User: The target is a lipocalin-like domain-containing protein from Aspergillus.

Target sequence: MPSATGALSANFNNFTGKWNVEGYEAELHGNFSQSVENWQSDATLEYDNVQDLVGTFSVQSGPSYVGVLDISLTLTNQAGKQIKITGPLSSPISQRTPIAGQGSWSIRM

Starting nanobody, numbered sequentially along the chain: QVQLVETGGGLVQAGGSLRLSCAASGSTYIDIYDGWFRQAPGKEREFVATIKTSDGIIYYADSVKGRFTISRDNGKNMVYLQMHSLKPEDTAIYYCAALRRKLSPSPSYNTYWGQGTQVTVSS

Folding the sequences together gives this model.
């Protein structure tokens, strides 16, 4: 499964991320179902195809969480393809929070 | 896979001390955080202490600051929690935790947990 290293951060319930994926600049923006402490992560994006990084996605409730030491997000796009984002937090937060949410990709050459 | 084994739990009087140890085994991972969590009956698992391996910075929960000390023995893959001035409120199952980055074939992060060791502080 291909992967790219980049960054993901959140401020309240808003999250944003950016990766260089096979020469494309892939950004995502979205909202979690609830606010958590602010955080940032040098996060790894795991994907099957760069073409899957388009349109809208949901953050799957159940497998997805933020904190205390890391994040793990399972995104499902409109075609049912899963994209996984994992990474350490730059510093710990107080609680591990199961999370859900939604957002969209913005990708450019 | 990473395996974590805690030792050192037991029964102690209030005001007493215990030292917990966590032995880590496994290969092909990059160490990110080593830490301790605890879970008292009827409560959610809570953070106690961690060391970030990249810079050695140590973080403690407010409830244990000044009483507990986390340390790591790089040569032995051992993590310790030295507990002093123990209170009945410290009674819990203590878990060793390790955040590791898998190197290959798909780099990812995962948290590994030990089985836990019981600490009971009597008044």
């Amino acid at each position: 499964m291909p992967s790219a290293t980049g960054a993901l951060s959140a401020n309240f319930n808003n999250f944003t991320g950016k990766w260089n994926v096979e020469g494309y600049e892939a950004e995502l923006h979205g909202n979690f179902s609830q606010s958590v402490e602010n955080w940032q992560s040098d996060a790894t994006l795991e994907y099957d195809n760069v073409q899957d990084l388009v349109g809208t996605f949901s953050v799957q409730s159940g497998p997805s969480y933020v904190g205390v030491l890391d994040i793990s997000l399972t995104l499902t796009n409109q075609a049912g393809k899963q994209i996984k984002i994992t990474g350490p937090l730059s510093s710990p937060i107080s609680q591990r929070t199961p999370i859900a949410g939604q957002g969209s990709w913005s990708i450019r050459m | 896979q990473v395996q974590l084994v805690e030792t050192g739990g037991g029964l102690v009087q209030a005001g007493g001390s215990l030292r917990l140890s966590c032995a880590a085994s496994g290969s092909t991972y990059i160490d990110i955080y080593d830490g301790w969590f605890r879970q008292a009956p009827g409560k959610e698992r809570e953070f106690v202490a961690t060391i970030k391996t990249s810079d050695g910075i140590i973080y403690y929960a407010d409830s244990v600051k000044g009483r507990f000390t986390i340390s790591r023995d790089n040569g032995k893959n051992m993590v310790y929690l030295q507990m002093h001035s123990l209170k009945p409120e410290d009674t819990a199952i203590y878990y060793c935790a390790a955040l590791r980055r898998k190197l290959s074939p798909s780099p990812s992060y995962n948290t590994y947990w030990g089985q836990g060791t019981q600490v009971t502080v009597s008044s």

Expert: All structures and outcomes here are computed rather than measured, with each mutation's effect inferred from a prediction of the complex.

User: Is the S106W variant predicted to bind the target less or more avidly than the starting nanobody?

Expert: More avidly, in the prediction. In the binder's CDR3, S106 hydrogen-bonds to the backbone of target M1. Tryptophan trades that bond for broader contact with M1, P2 and S3, plausibly because its large ring covers more of the target's N-terminus. Binder P107 gains a backbone hydrogen bond to target S3 and binder Y109 reaches target T44, while binder L99 loses target L69. This variant becomes the baseline.

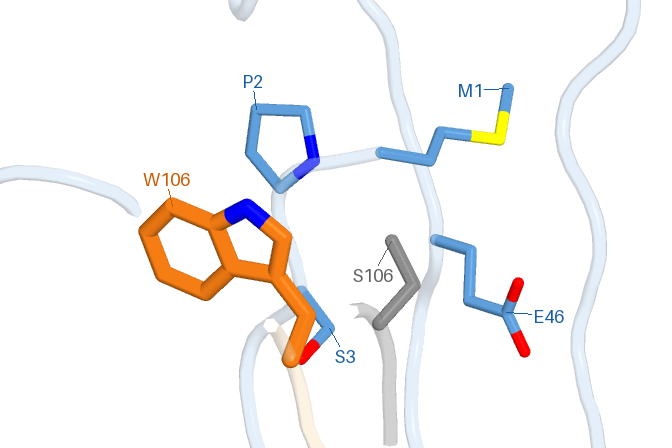
S106W beside target M1, P2, S3 and E46, with the old side chain gray, the new one orange and the target's residues blue. Dashes in these pictures mark polar contacts in a single prediction; the description keeps to bonds found in a majority of the models.

User: Do Y59R and T111I together confer improved recognition of the target?

Expert: No, predicted recognition worsens greatly. In the baseline, Y59 in CDR2 lies against target S91 and P92, and T111 in CDR3 hydrogen-bonds to target D70. Arginine replaces a flat ring with a flexible, charged chain, and isoleucine has no hydroxyl for that bond. The variant has no reliable placement on the target, so its contacts cannot be read. Either mutation could be responsible, and neither is kept.

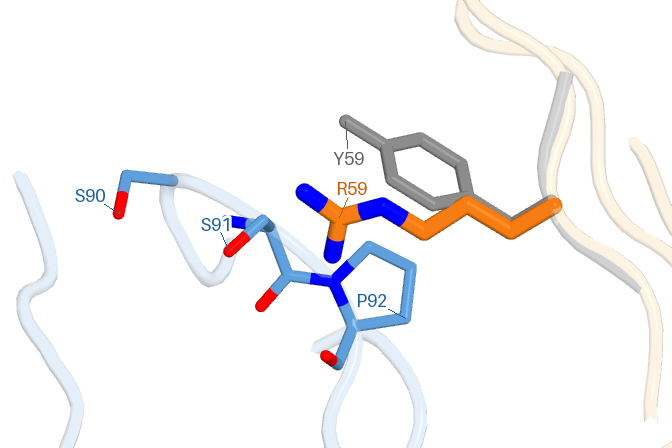
Y59R near target S90, S91 and P92, with the variant laid onto the baseline's pose.

User: Tighter or looser binding after Y59S with Y109I?

Expert: Much looser, as modelled. Serine only grazes target P92, where tyrosine covers both S91 and P92. In CDR3, isoleucine keeps Y109's contacts with target G87 and P88 but gives up T44 and T86. The binder's framework F47 also loses target V68, among other rearrangements. The smaller side chains probably leave too little surface buried, though their effects cannot be separated. The baseline stays.

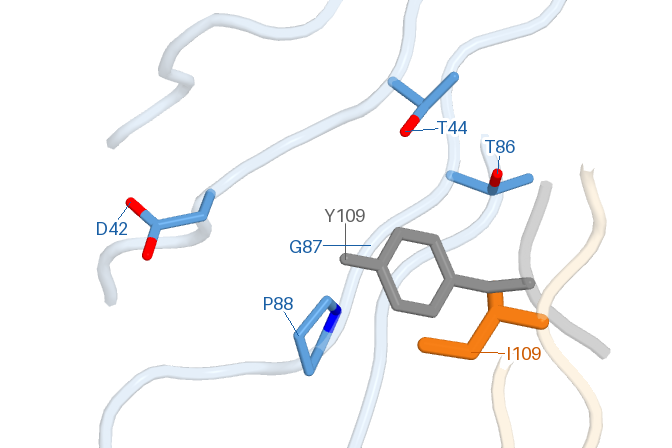
Y109I beside target D42, T44, T86, G87 and P88.

User: Is the variant with D34E and L103I an improvement over the baseline for binding the target?

Expert: Yes, a predicted improvement. Neither position 34 in CDR1 nor 103 in CDR3 touches the target steadily, before or after. Binder Y33 does gain a hydrogen bond to the backbone of target S90, so these conservative mutations may adjust how the loops sit, but their own contacts do not explain the result. Both join S106W in the baseline.

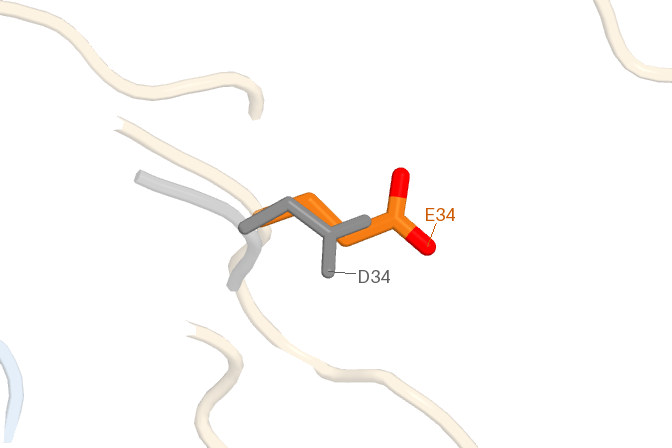
D34E, with no target residue close enough to be drawn.

User: Does the variant with I32M and Y109G bind less or more avidly than this baseline?

Expert: Far less avidly, by prediction. Binder I32 in CDR1 and Y109 both rest against target P88, and Y109 also covers T44, T86 and G87, with a backbone hydrogen bond to T86. Neither methionine nor glycine keeps a steady contact. The nanobody shifts, and its F37 leaves target V68. Removing two supports around P88 at once likely unsettles the pose. Both mutations are dropped.

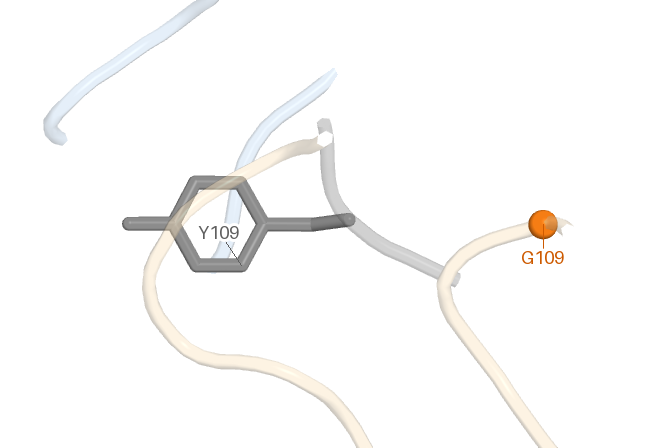
Y109G, with the old binder laid onto the new pose and no target residue close enough to be drawn.

User: Does combining S104D and P107G in CDR3 improve recognition?

Expert: No, recognition is predicted to worsen. Position 104 has no steady target contact as either residue. Binder P107 has a backbone hydrogen bond to target S3, whereas glycine merely brushes target T44. Binder W106 also loses target M1, and Y109 loses T44. Swapping rigid proline for flexible glycine may loosen the loop, although the added charge could matter too. The baseline is unchanged.

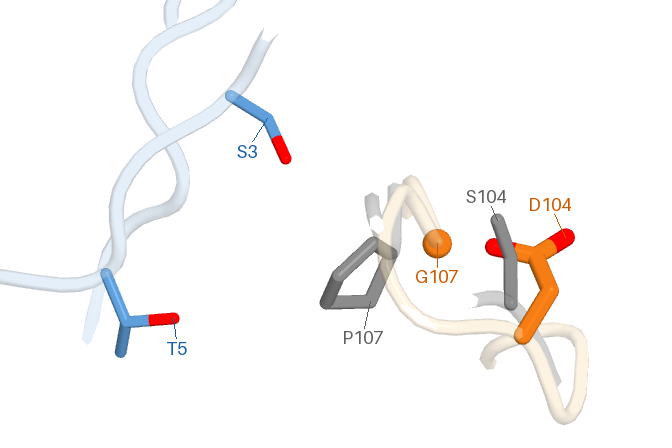
P107G and S104D near target S3 and T5.

User: Tighter or looser with R101H and Y109L?

Expert: The prediction is much looser. Binder R101 in CDR3 has no steady target contact in the baseline, while Y109 spans target T44 and T86 through P88. Histidine largely removes a positive charge, and leucine removes an aromatic ring. The variant finds no dependable pose, so contacts cannot show which matters. The pair is discarded.

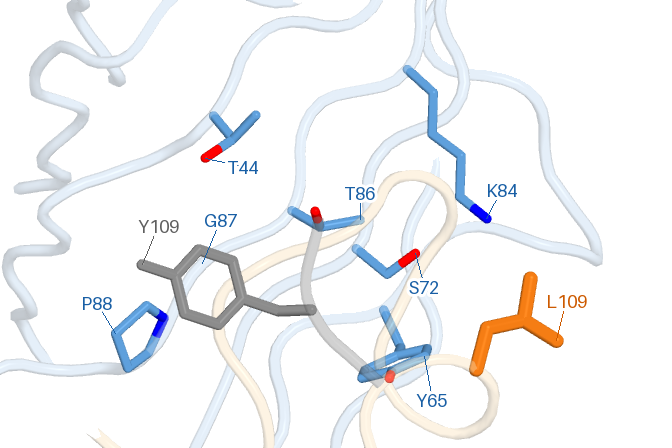
Y109L near target T44, T86, G87 and P88, with the variant laid onto the baseline's pose.

User: Is the variant carrying Y33M and W106L an improvement on the baseline?

Expert: No, it's a predicted step backward. Y33 in CDR1 nestles against target L69 and P92 and hydrogen-bonds to the backbone of L89 and S90. Methionine only skims L69 and L89, and leucine at binder position 106 lets go of the target's N-terminus. The pose moves, taking binder F47 from target V68 to P92. Losing tyrosine's ring and hydroxyl is a plausible cause, but it is not isolated here. Neither mutation is kept.

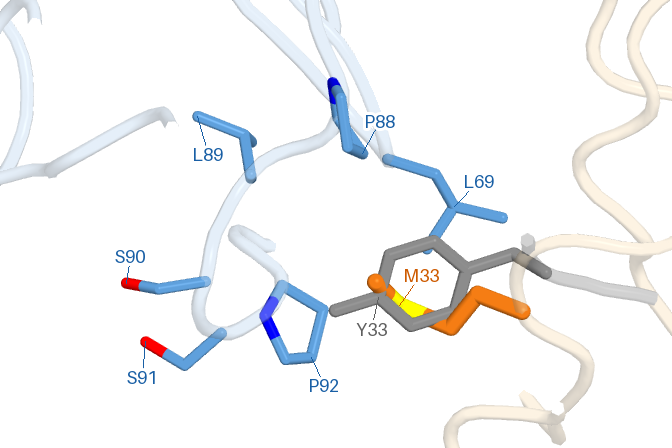
Y33M among target L69, P88, L89, S90, S91 and P92.

User: Would W106H with Y109R bind less or more avidly than the baseline?

Expert: Less avidly, according to the prediction. Histidine retains only a faint touch on target M1, where tryptophan covers M1 through S3. Arginine stays against target G87 and P88 and hydrogen-bonds to T44 and the T86 backbone. Those polar contacts may not repay the cost of taking a charge out of water, or the loss may come from position 106. The baseline stands.

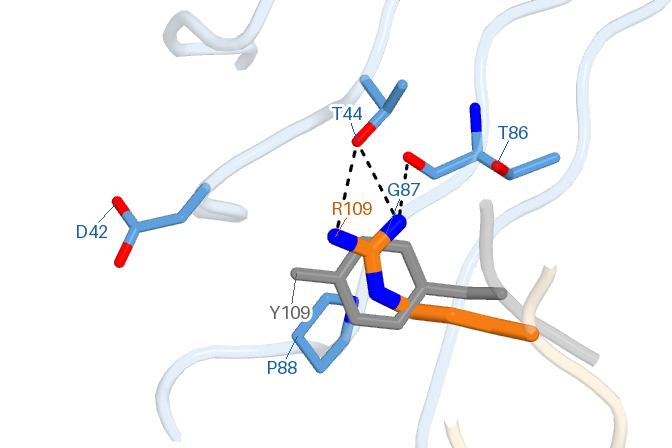
Y109R beside target D42, T44, T86, G87 and P88.

User: Does Y109S alone confer improved recognition?

Expert: No, computed recognition worsens sharply. Serine keeps none of tyrosine's steady contacts with target T44, T86, G87 and P88, and binder W106 loses target S3. As a single mutation, it shows that position 109 matters in this baseline. The likely need is enough bulk to cover G87 and P88, which offer mainly backbone and a nonpolar ring. Y109 is retained.

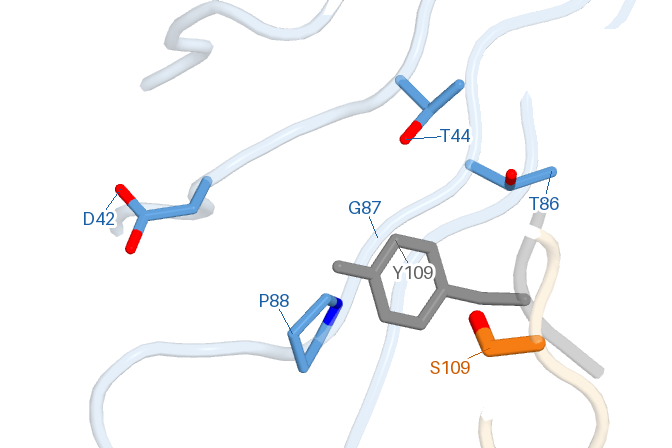
Y109S near target D42, T44, T86, G87 and P88.

User: Tighter or looser binding after S108H and Y109H?

Expert: Looser, as predicted. Binder S108 lightly touches target E46 and T86, and histidine there has no steady contact. Histidine at 109 still covers target G87 and P88 but loses T44 and T86, including the backbone hydrogen bond. Its more polar ring may suit this patch less well, though either mutation could contribute. Neither is carried forward.

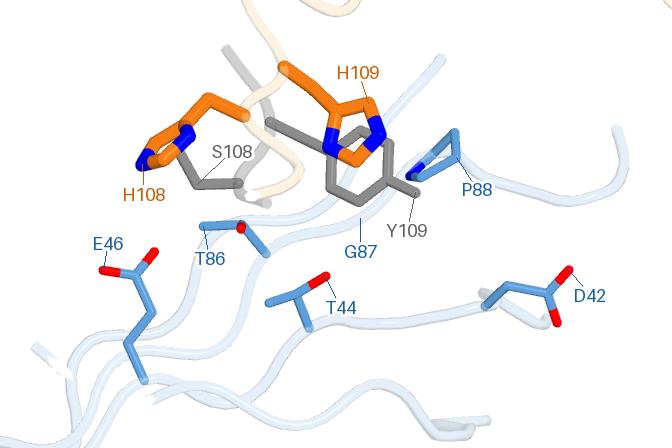
Y109H and S108H near target D42, T44, E46, T86, G87 and P88.

User: Does the variant with Y59E and W106L improve on the baseline?

Expert: No, it's a large step backward in the prediction. Glutamate hydrogen-bonds to target S91 but gives up tyrosine's packing against S91 and P92. Leucine leaves the target's N-terminus for its E46. Binder F47 again moves from target V68 to P92, and binder T50 loses target L69. This is another poor result without Y59, which hints that its ring matters, though each case includes a second mutation. The baseline holds.

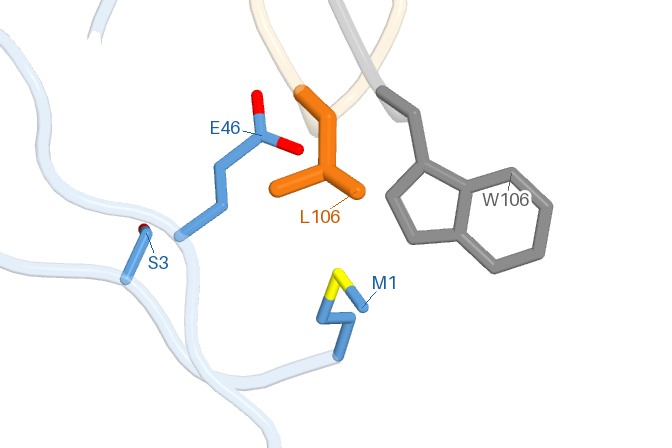
W106L near target M1, S3 and E46, with the old binder laid onto the new pose.

User: Is the variant with W106P and Y109L expected to bind less or more avidly?

Expert: It is expected to bind more avidly. Proline has no steady target contact, so tryptophan's hold on target M1 through S3 is gone. Leucine keeps only target G87 and P88. The contacts alone do not explain the gain. Proline may stiffen CDR3 in a shape that seats the nonpolar leucine against P88. Since Y109L fares badly alongside R101H, its effect may depend on the rest of the loop, and neither mutation earns the credit alone. Both enter the baseline, with D34E and L103I.

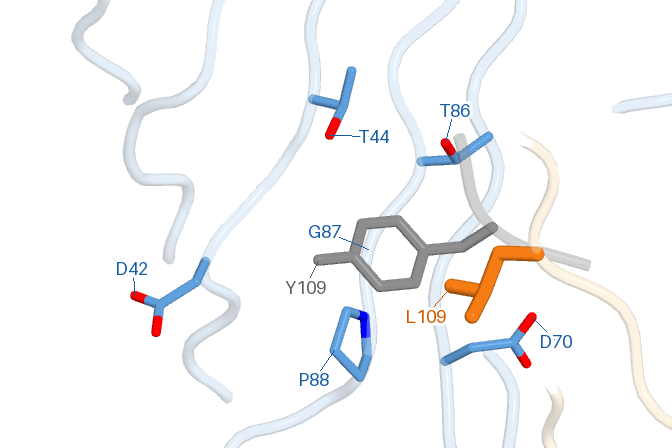
Y109L beside target D42, T44, D70, T86, G87 and P88.

User: Does K52V confer improved recognition of the target?

Expert: No, modelled recognition becomes far worse. K52 in CDR2 hydrogen-bonds to the backbone of target S90, which short, nonpolar valine cannot do. The nanobody shifts, and its I32, F37 and Y59 lose target P88, V68 and S91 respectively. A new salt bridge between binder E44 and target R96 does not compensate. The lysine appears to help fix the whole pose, and it stays.

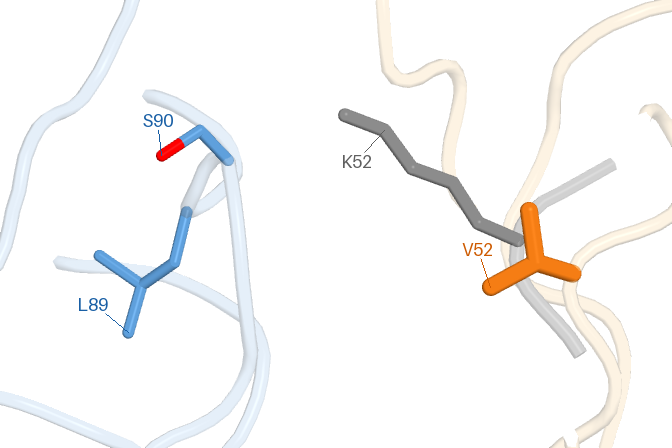
K52V near target L89 and S90.

User: Tighter or looser after Y59K?

Expert: Much looser, by prediction. Lysine still touches target P92 and adds a hydrogen bond to its backbone, but loses S91. This single mutation isolates position 59 and agrees with the arginine, serine and glutamate variants. A flat aromatic face probably suits the S91 and P92 surface better than a small or charged side chain, even one that forms a hydrogen bond. Y59 remains.

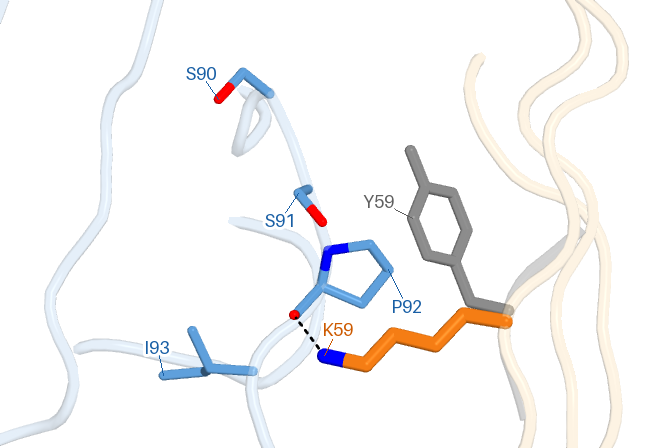
Y59K beside target S90, S91, P92 and I93.

User: Is the L99V variant an improvement over the baseline?

Expert: No, it's computed to be a step backward. L99 in CDR3 bridges target L69, D70 and P88, while valine, one carbon shorter, reaches only L69. Binder L109 and T111 gain hydrogen bonds to target T86 and D70 respectively, and binder P106 touches target E46, but these do not make up the difference. Leucine's reach seems to matter, so it is kept.

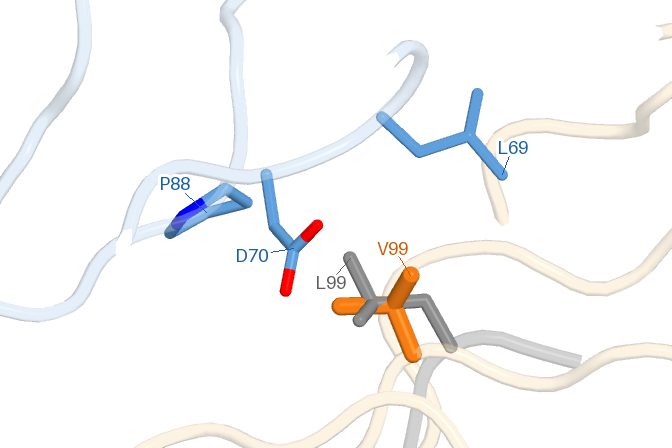
L99V near target L69, D70 and P88.

User: Does the variant with Y33F and L109K bind less or more avidly than the baseline?

Expert: Far less avidly, in the prediction. Phenylalanine sits against target L69, L89 and P92 but lacks the hydroxyl for Y33's hydrogen bonds to the backbone of L89, S90 and S91. Lysine keeps target P88 and hydrogen-bonds to T44, but loses G87. Both the missing hydroxyl and a charge beside P88 are plausible costs, and this pair cannot distinguish them. Neither is adopted.

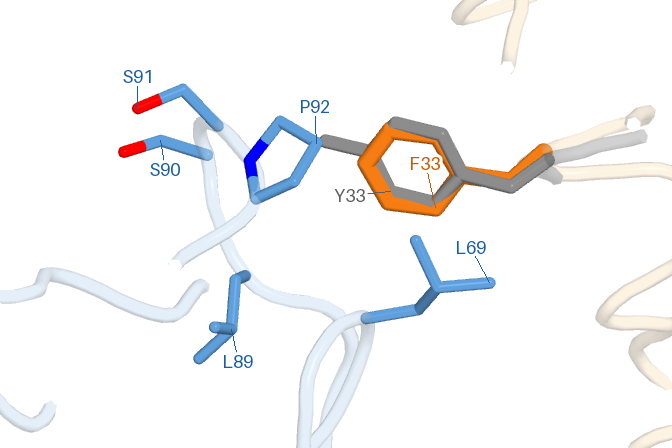
Y33F among target L69, L89, S90, S91 and P92.

User: Which design is best overall?

Expert: The one carrying D34E, L103I, S106P and Y109L relative to the start. It is predicted to bind far better than the starting nanobody, with a confidently modelled interface.

Final sequence: QVQLVETGGGLVQAGGSLRLSCAASGSTYIDIYEGWFRQAPGKEREFVATIKTSDGIIYYADSVKGRFTISRDNGKNMVYLQMHSLKPEDTAIYYCAALRRKISPPPSLNTYWGQGTQVTVSS

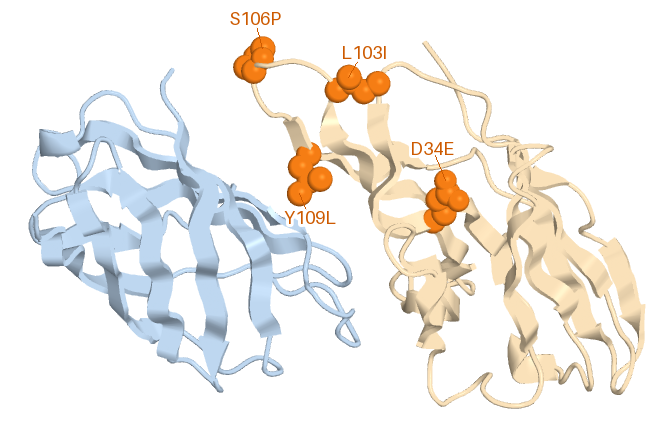
The whole final complex, with the target pale blue, the binder pale orange and the side chains that differ from the start as orange spheres.

User: What does this target want from a binder?

Expert: The predictions favor nonpolar cover over target V68, L69, G87, P88 and P92, together with hydrogen bonds to the target backbone from L89 to S91. On the binder, single mutations support an aromatic Y59 against S91 and P92, a long hydrogen-bond donor in K52, and the full reach of L99. Y33 offers both a ring and a hydroxyl, though it is only changed in pairs. Binder I32 adds cover on target P88, while framework F37 and F47 sit against target V68.

Binder position 109 appears to need bulk over target G87 and P88, from tyrosine or, alongside P106, leucine. Contact with the target's N-terminus is dispensable, and mutations without steady contacts can still accompany gains. The predictions disfavor small or charged side chains at 59 and 109, shortening 52 or 99, and giving up close packing for an extra hydrogen bond.